# Pairing a minibinder with a strand of a CARDB domain

A methionine sits midway along an accessible strand of the target, a CARDB domain-containing protein from Halobacteria, offering a hydrophobic side chain among largely polar neighbours. An 88-residue minibinder is modelled against this site. All structures and binding effects here are computed predictions, and experiments might show otherwise.

Target sequence: MAGTGTPTDERCNVSFEEVTSSSVIEITQVVENNGALEVSYEANQTVNTVELTVGSQAMNTNQPVPKGTHVISIPTDQLENGSVTLRANNPENQTLAEYRINTTNCTEKG

Starting binder sequence: MREEEILRRLLEAVRKVKGKPVAFDLEIEGYLIRLELRRKSKNERELYLYFGNNVMRWKFEKRNLSDEELAEEMYRELEKFVDVNIRR

Backbone model:
Amino acid sequence: MAGTGTPTDERCNVSFEEVTSSSVIEITQVVENNGALEVSYEANQTVNTVELTVGSQAMNTNQPVPKGTHVISIPTDQLENGSVTLRANNPENQTLAEYRINTTNCTEKG
Amino acid sequence: MREEEILRRLLEAVRKVKGKPVAFDLEIEGYLIRLELRRKSKNERELYLYFGNNVMRWKFEKRNLSDEELAEEMYRELEKFVDVNIRR
């Protein structure tokens, strides 16, 4: 079955916006699930690294990401206290695409 | 591996890290995970946890903290990660 649609969970609101206009990756969905932020994205080319940052924490892919549909997830208790970004980086660690992810009422604490 | 041993290993790494990263393995609930501590500057430390196809990174500031206090902060962050991702 296709997903349950747009993330509209009234307990936790998430949205996203492009910081850099690039077609390297495109976010398709962002959801909070049991203390983790999950970001679904399309990679339109091979990407060396995809990094999901929340405050002082980050989850990085450990291998190049092939073209296609992917999910990156970070368990965190910093959603309300820190900036949240998704970045696609090349091998020289230059940012090719960046999204800001905004969260409100994400209260999975403790 | 016991909590005291993990903290001891973190403290040893905090004391050793300089220009070269310090890495060690932990066994937690039957999983072997690799930690690597890097000194990014006088007051910046980064702790990396490698598991499968992903790496988790934490940033820590050493400013005004003893080695023991910094190791304790690292332990608390590691414990939270383990509780969510390894024990569950």
């Amino acid at each position: 079955m296709a997903g349950t649609g747009t993330p509209t969970d009234e307990r936790c609101n998430v949205s996203f916006e492009e910081v850099t206009s690039s077609s390297v990756i495109e976010i398709t969905q962002v959801v909070e699930n049991n203390g983790a932020l999950e970001v679904s994205y399309e990679a339109n080319q091979t990407v060396n690294t995809v990094e999901l940052t929340v405050g002082s924490q980050a989850m990085n892919t450990n291998q190049p990401v092939p073209k296609g549909t992917h999910v990156i997830s970070i368990p965190t208790d910093q959603l309300e206290n820190g900036s949240v970004t998704l970045r696609a980086n090349n091998p020289e660690n230059q940012t090719l695409a960046e999204y800001r992810i905004n969260t409100t009422n994400c209260t999975e604490k403790g | 591996m016991r909590e005291e041993e993990i903290l001891r290993r973190l403290l040893e790494a905090v004391r050793k890290v300089k220009g070269k990263p310090v890495a060690f393995d932990l066994e937690i609930e039957g999983y072997l995970i690799r930690l690597e501590l890097r000194r990014k500057s006088k007051n910046e430390r980064e702790l990396y946890l490698y598991f499968g196809n992903n790496v988790m990174r934490w940033k820590f500031e050493k400013r005004n903290l003893s080695d023991e206090e910094l190791a304790e902060e690292m332990y608390r962050e590691l414990e939270k990660f383990v509780d969510v991702n390894i024990r569950r």

The binder's fourth strand pairs with the target through backbone hydrogen bonds: binder Val55, Arg57 and Lys59 meet target Asn60, Ala58 and Ser56, respectively. The preceding loop reaches target Asn62, binder Met56 rests against the target's methionine, Met59, and the binder's second helix lies over target Pro75 and Asp77. Each step makes substitutions in the template, meaning the best binder so far.

## The loop and the second helix

Step 1. Under p.Gly52Asn/p.Asn53Leu, predicted affinity moves sharply downward. In the template, binder Gly52 grazes target Asn62, while binder Asn53 shares a backbone hydrogen bond with it. The variant cannot be placed reliably on the target, so its contacts are unknown. Glycine permits unusual backbone angles that this loop may need, but the step does not separate the two substitutions.

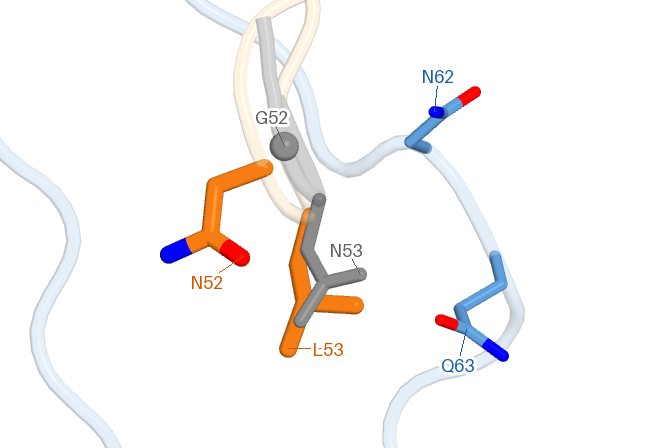
Binder p.Gly52Asn/p.Asn53Leu near target Asn62 and Gln63, with old side chains in gray, new ones in orange and target residues in blue. The close-ups each come from a single predicted structure, whose polar contacts are dashed; only those that persist from model to model count as bonds in the text.

Step 2. The p.Lys80Arg/p.Asn85Tyr variant is predicted to bind better than the template, and replaces it. On the second helix, Arg80 keeps the salt bridge to target Asp77 and adds packing against Thr76 and Asp77. Where Asn85 hardly reaches target Pro75, Tyr85 lies against Met59 and Pro75, hydrogen bonding to the Ser73 side chain and the backbone of Ser73 and Ile74. Binder Met56 gains contact with Pro75 as Phe81 loses it. A ring tipped with a hydroxyl suits this mixed surface, although either substitution could supply the gain.

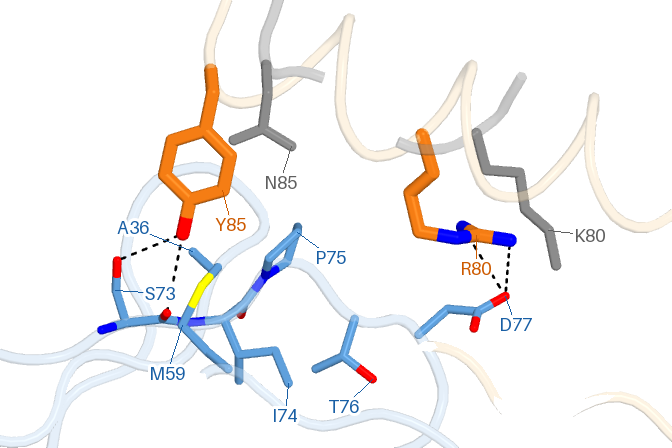
Binder p.Lys80Arg/p.Asn85Tyr beside target Met59, Ser73, Ile74, Pro75, Thr76 and Asp77.

Step 3. Modelled binding after p.Tyr85His is about the same. Histidine rests on target Ser73 and Pro75, giving up the tyrosine's hydrogen bonds and its Met59 contact. Those interactions may add little, or small packing gains at binder Lys59 and Val84 may compensate. The template keeps Tyr85.

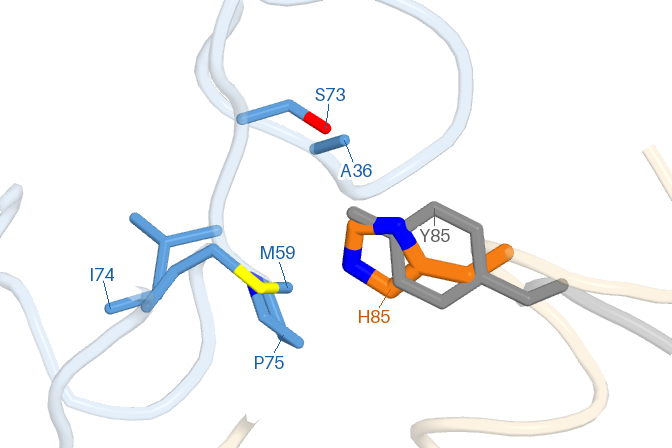
Binder p.Tyr85His beside target Met59, Ser73, Ile74 and Pro75.

## The pairing strand and its surroundings

Step 4. If p.Lys59Ile were made, binding would be expected to change little. Both residues form the same backbone hydrogen bond with target Ser56, an interaction that does not directly involve the side chain. The substitution is not carried forward.

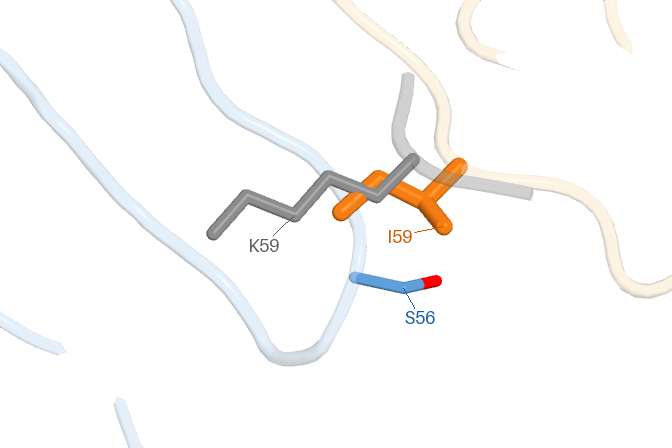
Binder p.Lys59Ile opposite target Ser56.

Step 5. The binding prediction for p.Arg57Trp is essentially no change. The salt bridge from binder Arg57 to target Glu51 disappears, while the backbone bond to Ala58 persists. Tryptophan also leans on Ala58 and hydrogen bonds to target Asn60, which plausibly offsets the lost charge pair. Arg57 stays.

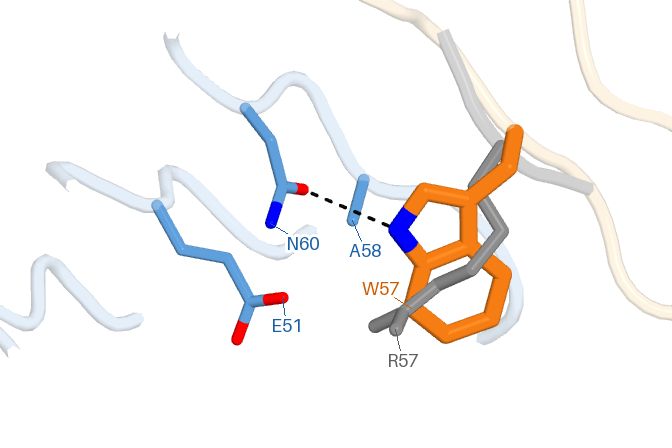
Binder p.Arg57Trp with target Glu51, Ala58 and Asn60.

Step 6. Under p.Lys59Asn/p.Tyr85Val, computed affinity hardly moves, and the template stands. Binder Asn59 keeps the backbone bond to target Ser56 and adds packing there. Val85 retains only the Pro75 contact of the tyrosine, and binder Phe81 returns to that proline in place of Met56. Again, the tyrosine's hydrogen bonds appear dispensable.

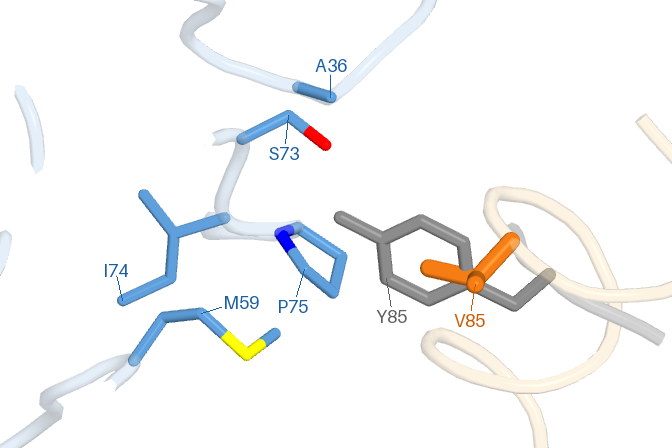
Binder p.Tyr85Val beside target Met59, Ser73, Ile74 and Pro75.

Step 7. Compared with the template, p.Lys16Arg/p.Trp58Ile is judged better in predicted binding, and both substitutions are carried forward. Position 16, on the binder's first helix, has no lasting target contact as either residue. On the strand, Ile58 touches target Gln57 just as Trp58 does. The contacts do not explain the gain. Beta-branched isoleucine favors strand geometry and might steady the pairing, but its effect is not isolated.

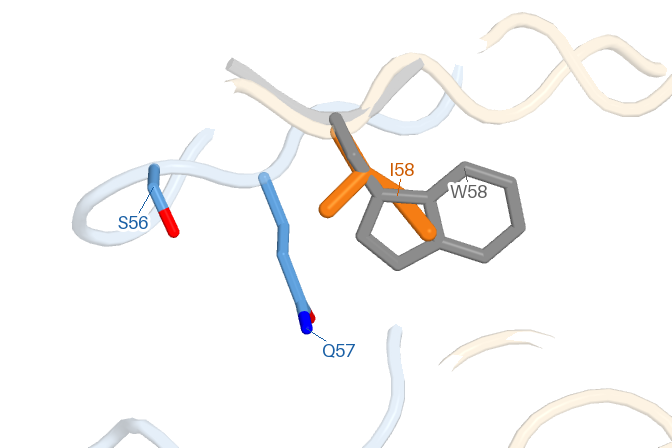
Binder p.Trp58Ile near target Ser56 and Gln57.

Step 8. Predicted binding after p.Met56Leu/p.Arg57Tyr is much weaker. Binder Met56 spans target Gln57, Met59 and Pro75, whereas leucine meets Met59 and Ile74. Tyr57 keeps the backbone bond to target Ala58 and packs there, but trades the Glu51 salt bridge for a hydrogen bond. The template's bond from Gly52 to target Asn62 also vanishes. Since position 57 tolerates an aromatic ring in step 5, suspicion falls on losing the flexible methionine, though that remains an inference.

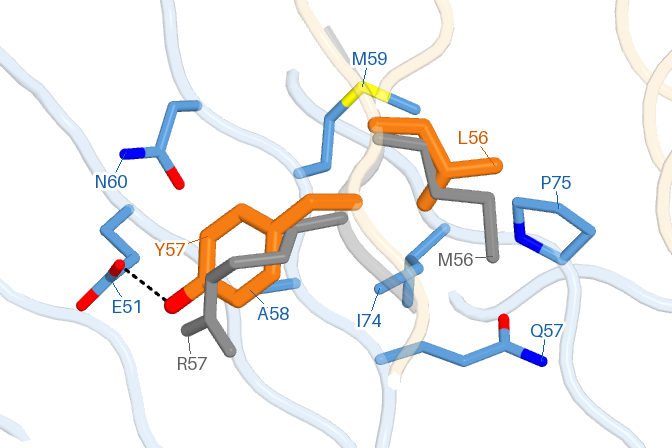
Binder p.Met56Leu/p.Arg57Tyr among target Glu51, Gln57, Ala58, Met59, Ile74 and Pro75.

Step 9. If p.Arg57Met were made, binding would be expected to suffer. Methionine preserves the backbone bond to target Ala58 but cannot form the salt bridge with Glu51. Unlike tryptophan, it gains no contact in exchange, which may explain why the two replacements fare differently.

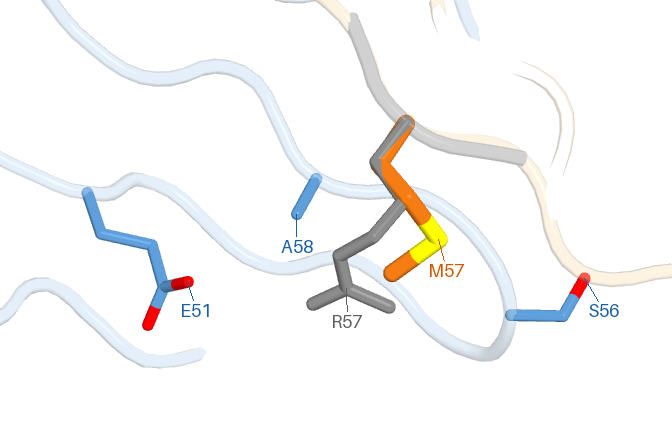
Binder p.Arg57Met with target Glu51, Ser56 and Ala58.

## The loop and the ends of the strand

Step 10. The binding prediction for p.Gly52His is a large loss. The backbone of binder Gly52 hydrogen bonds to target Asn62, which histidine only brushes. Farther away, binder Tyr85 loses its bonds to target Ser73. A side chain here probably distorts the loop and shifts how the binder sits.

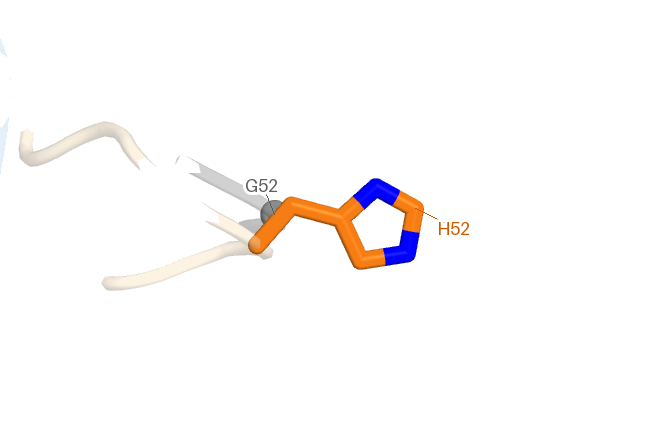
Binder p.Gly52His, with no target residue near enough to be drawn.

Step 11. Under p.Arg57Thr/p.Lys59Asn, modelled affinity falls steeply. Both positions keep their backbone pairing, and binder Asn59 exchanges packing on target Ser56 for another hydrogen bond to its backbone. Short, neutral threonine loses the salt bridge to target Glu51 without replacing it. That resembles step 9 and is the likelier cause, as Asn59 is tolerated in step 6, albeit in a different setting.

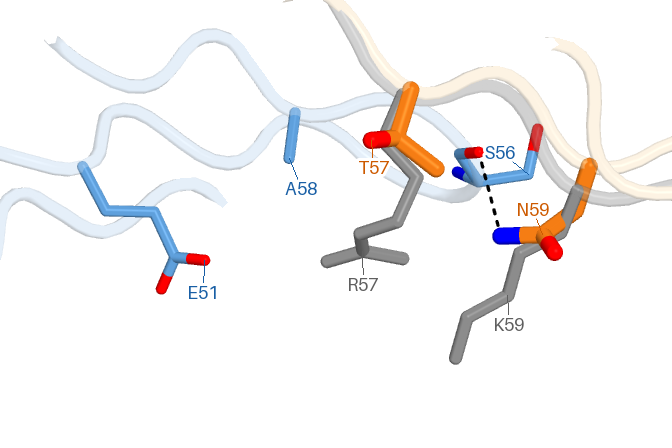
Binder p.Arg57Thr/p.Lys59Asn opposite target Glu51, Ser56 and Ala58.

Step 12. Set against the template, p.Asn53Tyr/p.Lys59Ile is predicted to bind far worse. Binder Tyr53 maintains the backbone bond with target Asn62, but lies against Gln63 instead of hydrogen bonding to it. Ile59 keeps its backbone bond to target Ser56 while losing the packing that lysine makes in this template. The bulky ring may fit the loop poorly, although either substitution could contribute.

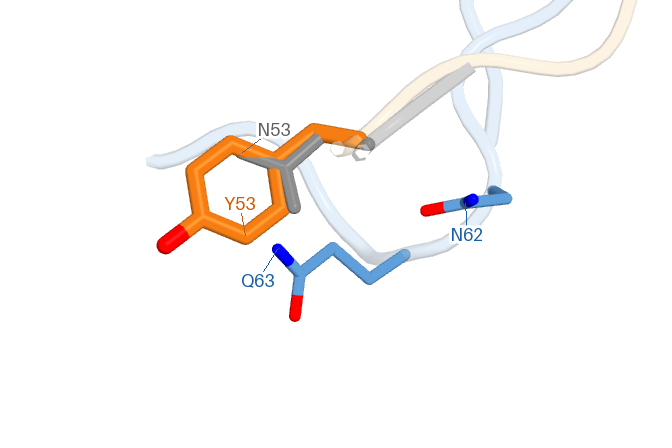
Binder p.Asn53Tyr near target Asn62 and Gln63.

Step 13. Computed binding after p.Tyr50Arg/p.Asn54Ser is much weaker. Position 50, on the binder's third strand, only skims target Asn62 before and after. Binder Asn54 starts the fourth strand, pressing on target Met59 and making a backbone hydrogen bond to Asn62, whereas serine manages only glancing contacts. Serine may be too short, though Arg50 could also disturb the binder's own sheet.

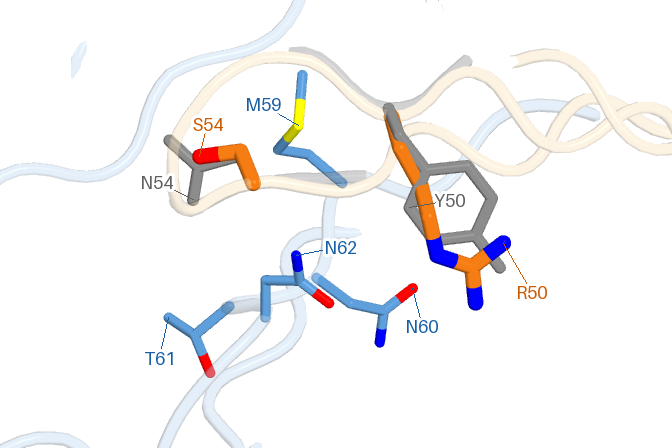
Binder p.Tyr50Arg/p.Asn54Ser beside target Met59, Asn60, Thr61 and Asn62.

Step 14. If p.Ile6Val/p.Lys59Ile were made, binding would be expected to weaken severely. Position 6, on the binder's first helix, has no steady hold on the target in either form. Ile59 again keeps the backbone bond to target Ser56 but loses lysine's packing. So small a change hardly explains the result. Valine may loosen the binder's fold, or Ile59, neutral in step 4, may cost more in this template.

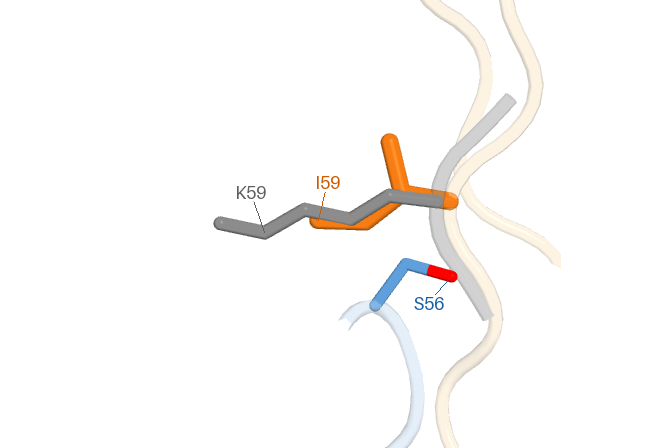
Binder p.Lys59Ile next to target Ser56.

Step 15. For p.Asn54Gln/p.Arg80Met, the binding prediction is a heavy loss. Binder Gln54 still meets target Met59 but lacks the backbone bond to Asn62. On the helix, Met80 lies against target Pro75 and Asp77, without the charge needed for arginine's salt bridge. Either missing polar interaction could be responsible.

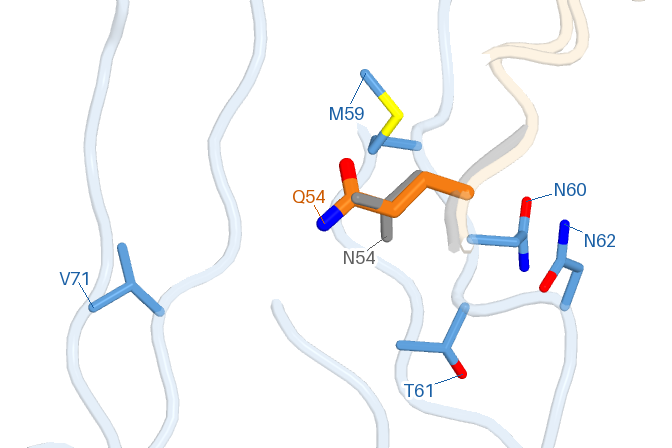
Binder p.Asn54Gln with target Met59, Asn60, Thr61, Asn62 and Val71.

Step 16. Under p.Asn54Leu/p.Val84Thr, predicted affinity drops sharply, leaving the template from step 7 in place. Binder Leu54 retains contact with target Met59 but loses the Asn62 bond, while Thr84 touches target Pro75 instead of Gly35. The bonds from binder Gly52 to Asn62 and from binder Asn53 to target Gln63 also disappear. Asn54 may therefore organize the loop, although none of its replacements is tested alone.

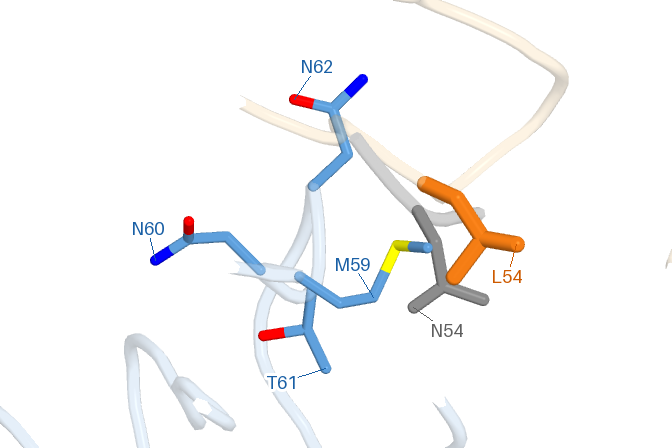
Binder p.Asn54Leu beside target Met59, Asn60, Thr61 and Asn62.

Step 17. The p.Asn53Leu variant is judged better in modelled binding and becomes the template. Leucine keeps the backbone bond with target Asn62 and gives up the hydrogen bond to Gln63, so the contacts do not account for the improvement. The same substitution is part of the large loss in step 1. Its effect alone, together with step 10, points to removal of Gly52 as the likely cause there, although the templates differ.

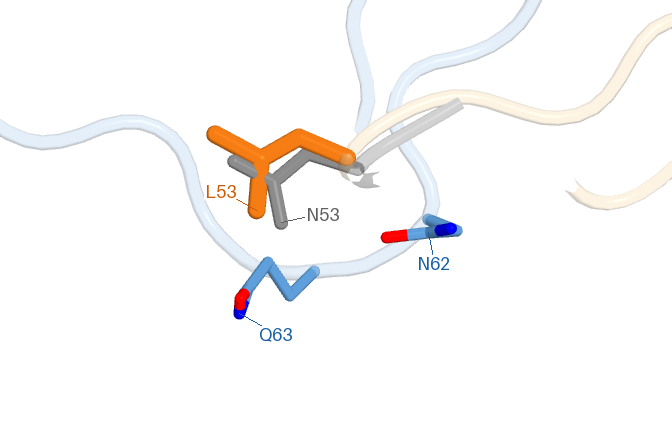
Binder p.Asn53Leu near target Asn62 and Gln63.

## The interface as a whole

The best design carries p.Lys16Arg/p.Asn53Leu/p.Trp58Ile/p.Lys80Arg/p.Asn85Tyr, and its predicted binding is far better than that of the starting binder.

Final binder sequence: MREEEILRRLLEAVRRVKGKPVAFDLEIEGYLIRLELRRKSKNERELYLYFGLNVMRIKFEKRNLSDEELAEEMYRELERFVDVYIRR

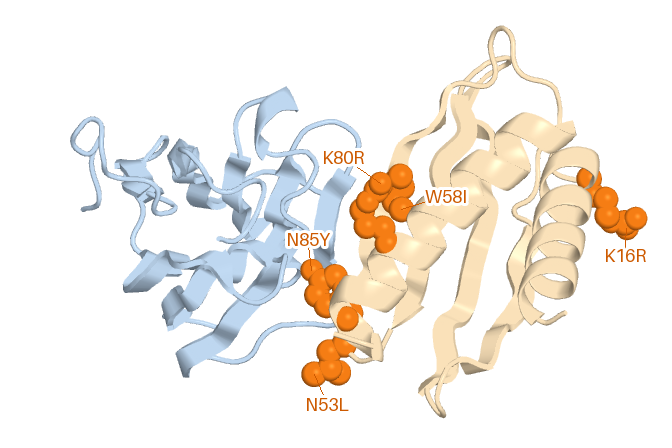
The final complex, with the target in pale blue, the binder in pale orange and side chains that differ from the start as orange spheres.

The predictions favor a binder that pairs its backbone with the target from Ser56 to Asn62. At the loop end, they favor glycine at binder position 52, leucine at 53 and asparagine at 54. Along the strand, they favor a flexible methionine at 56 reaching target Met59 and Pro75, with beta-branched residues at 55 and 58, although these choices are not tested individually. Position 57 appears to need a large side chain able to make its own contacts, such as arginine or tryptophan. The Glu51 salt bridge is not among the final design's contacts, so that particular interaction seems optional.

On the helix, the favored combination is a positive arginine at 80 facing target Asp77 and tyrosine at 85 covering Pro75, where smaller residues also serve. The predictions argue against replacing binder Gly52 or Asn54, stripping position 57 of its side-chain contacts without compensation, and assuming that a substitution away from the interface is harmless.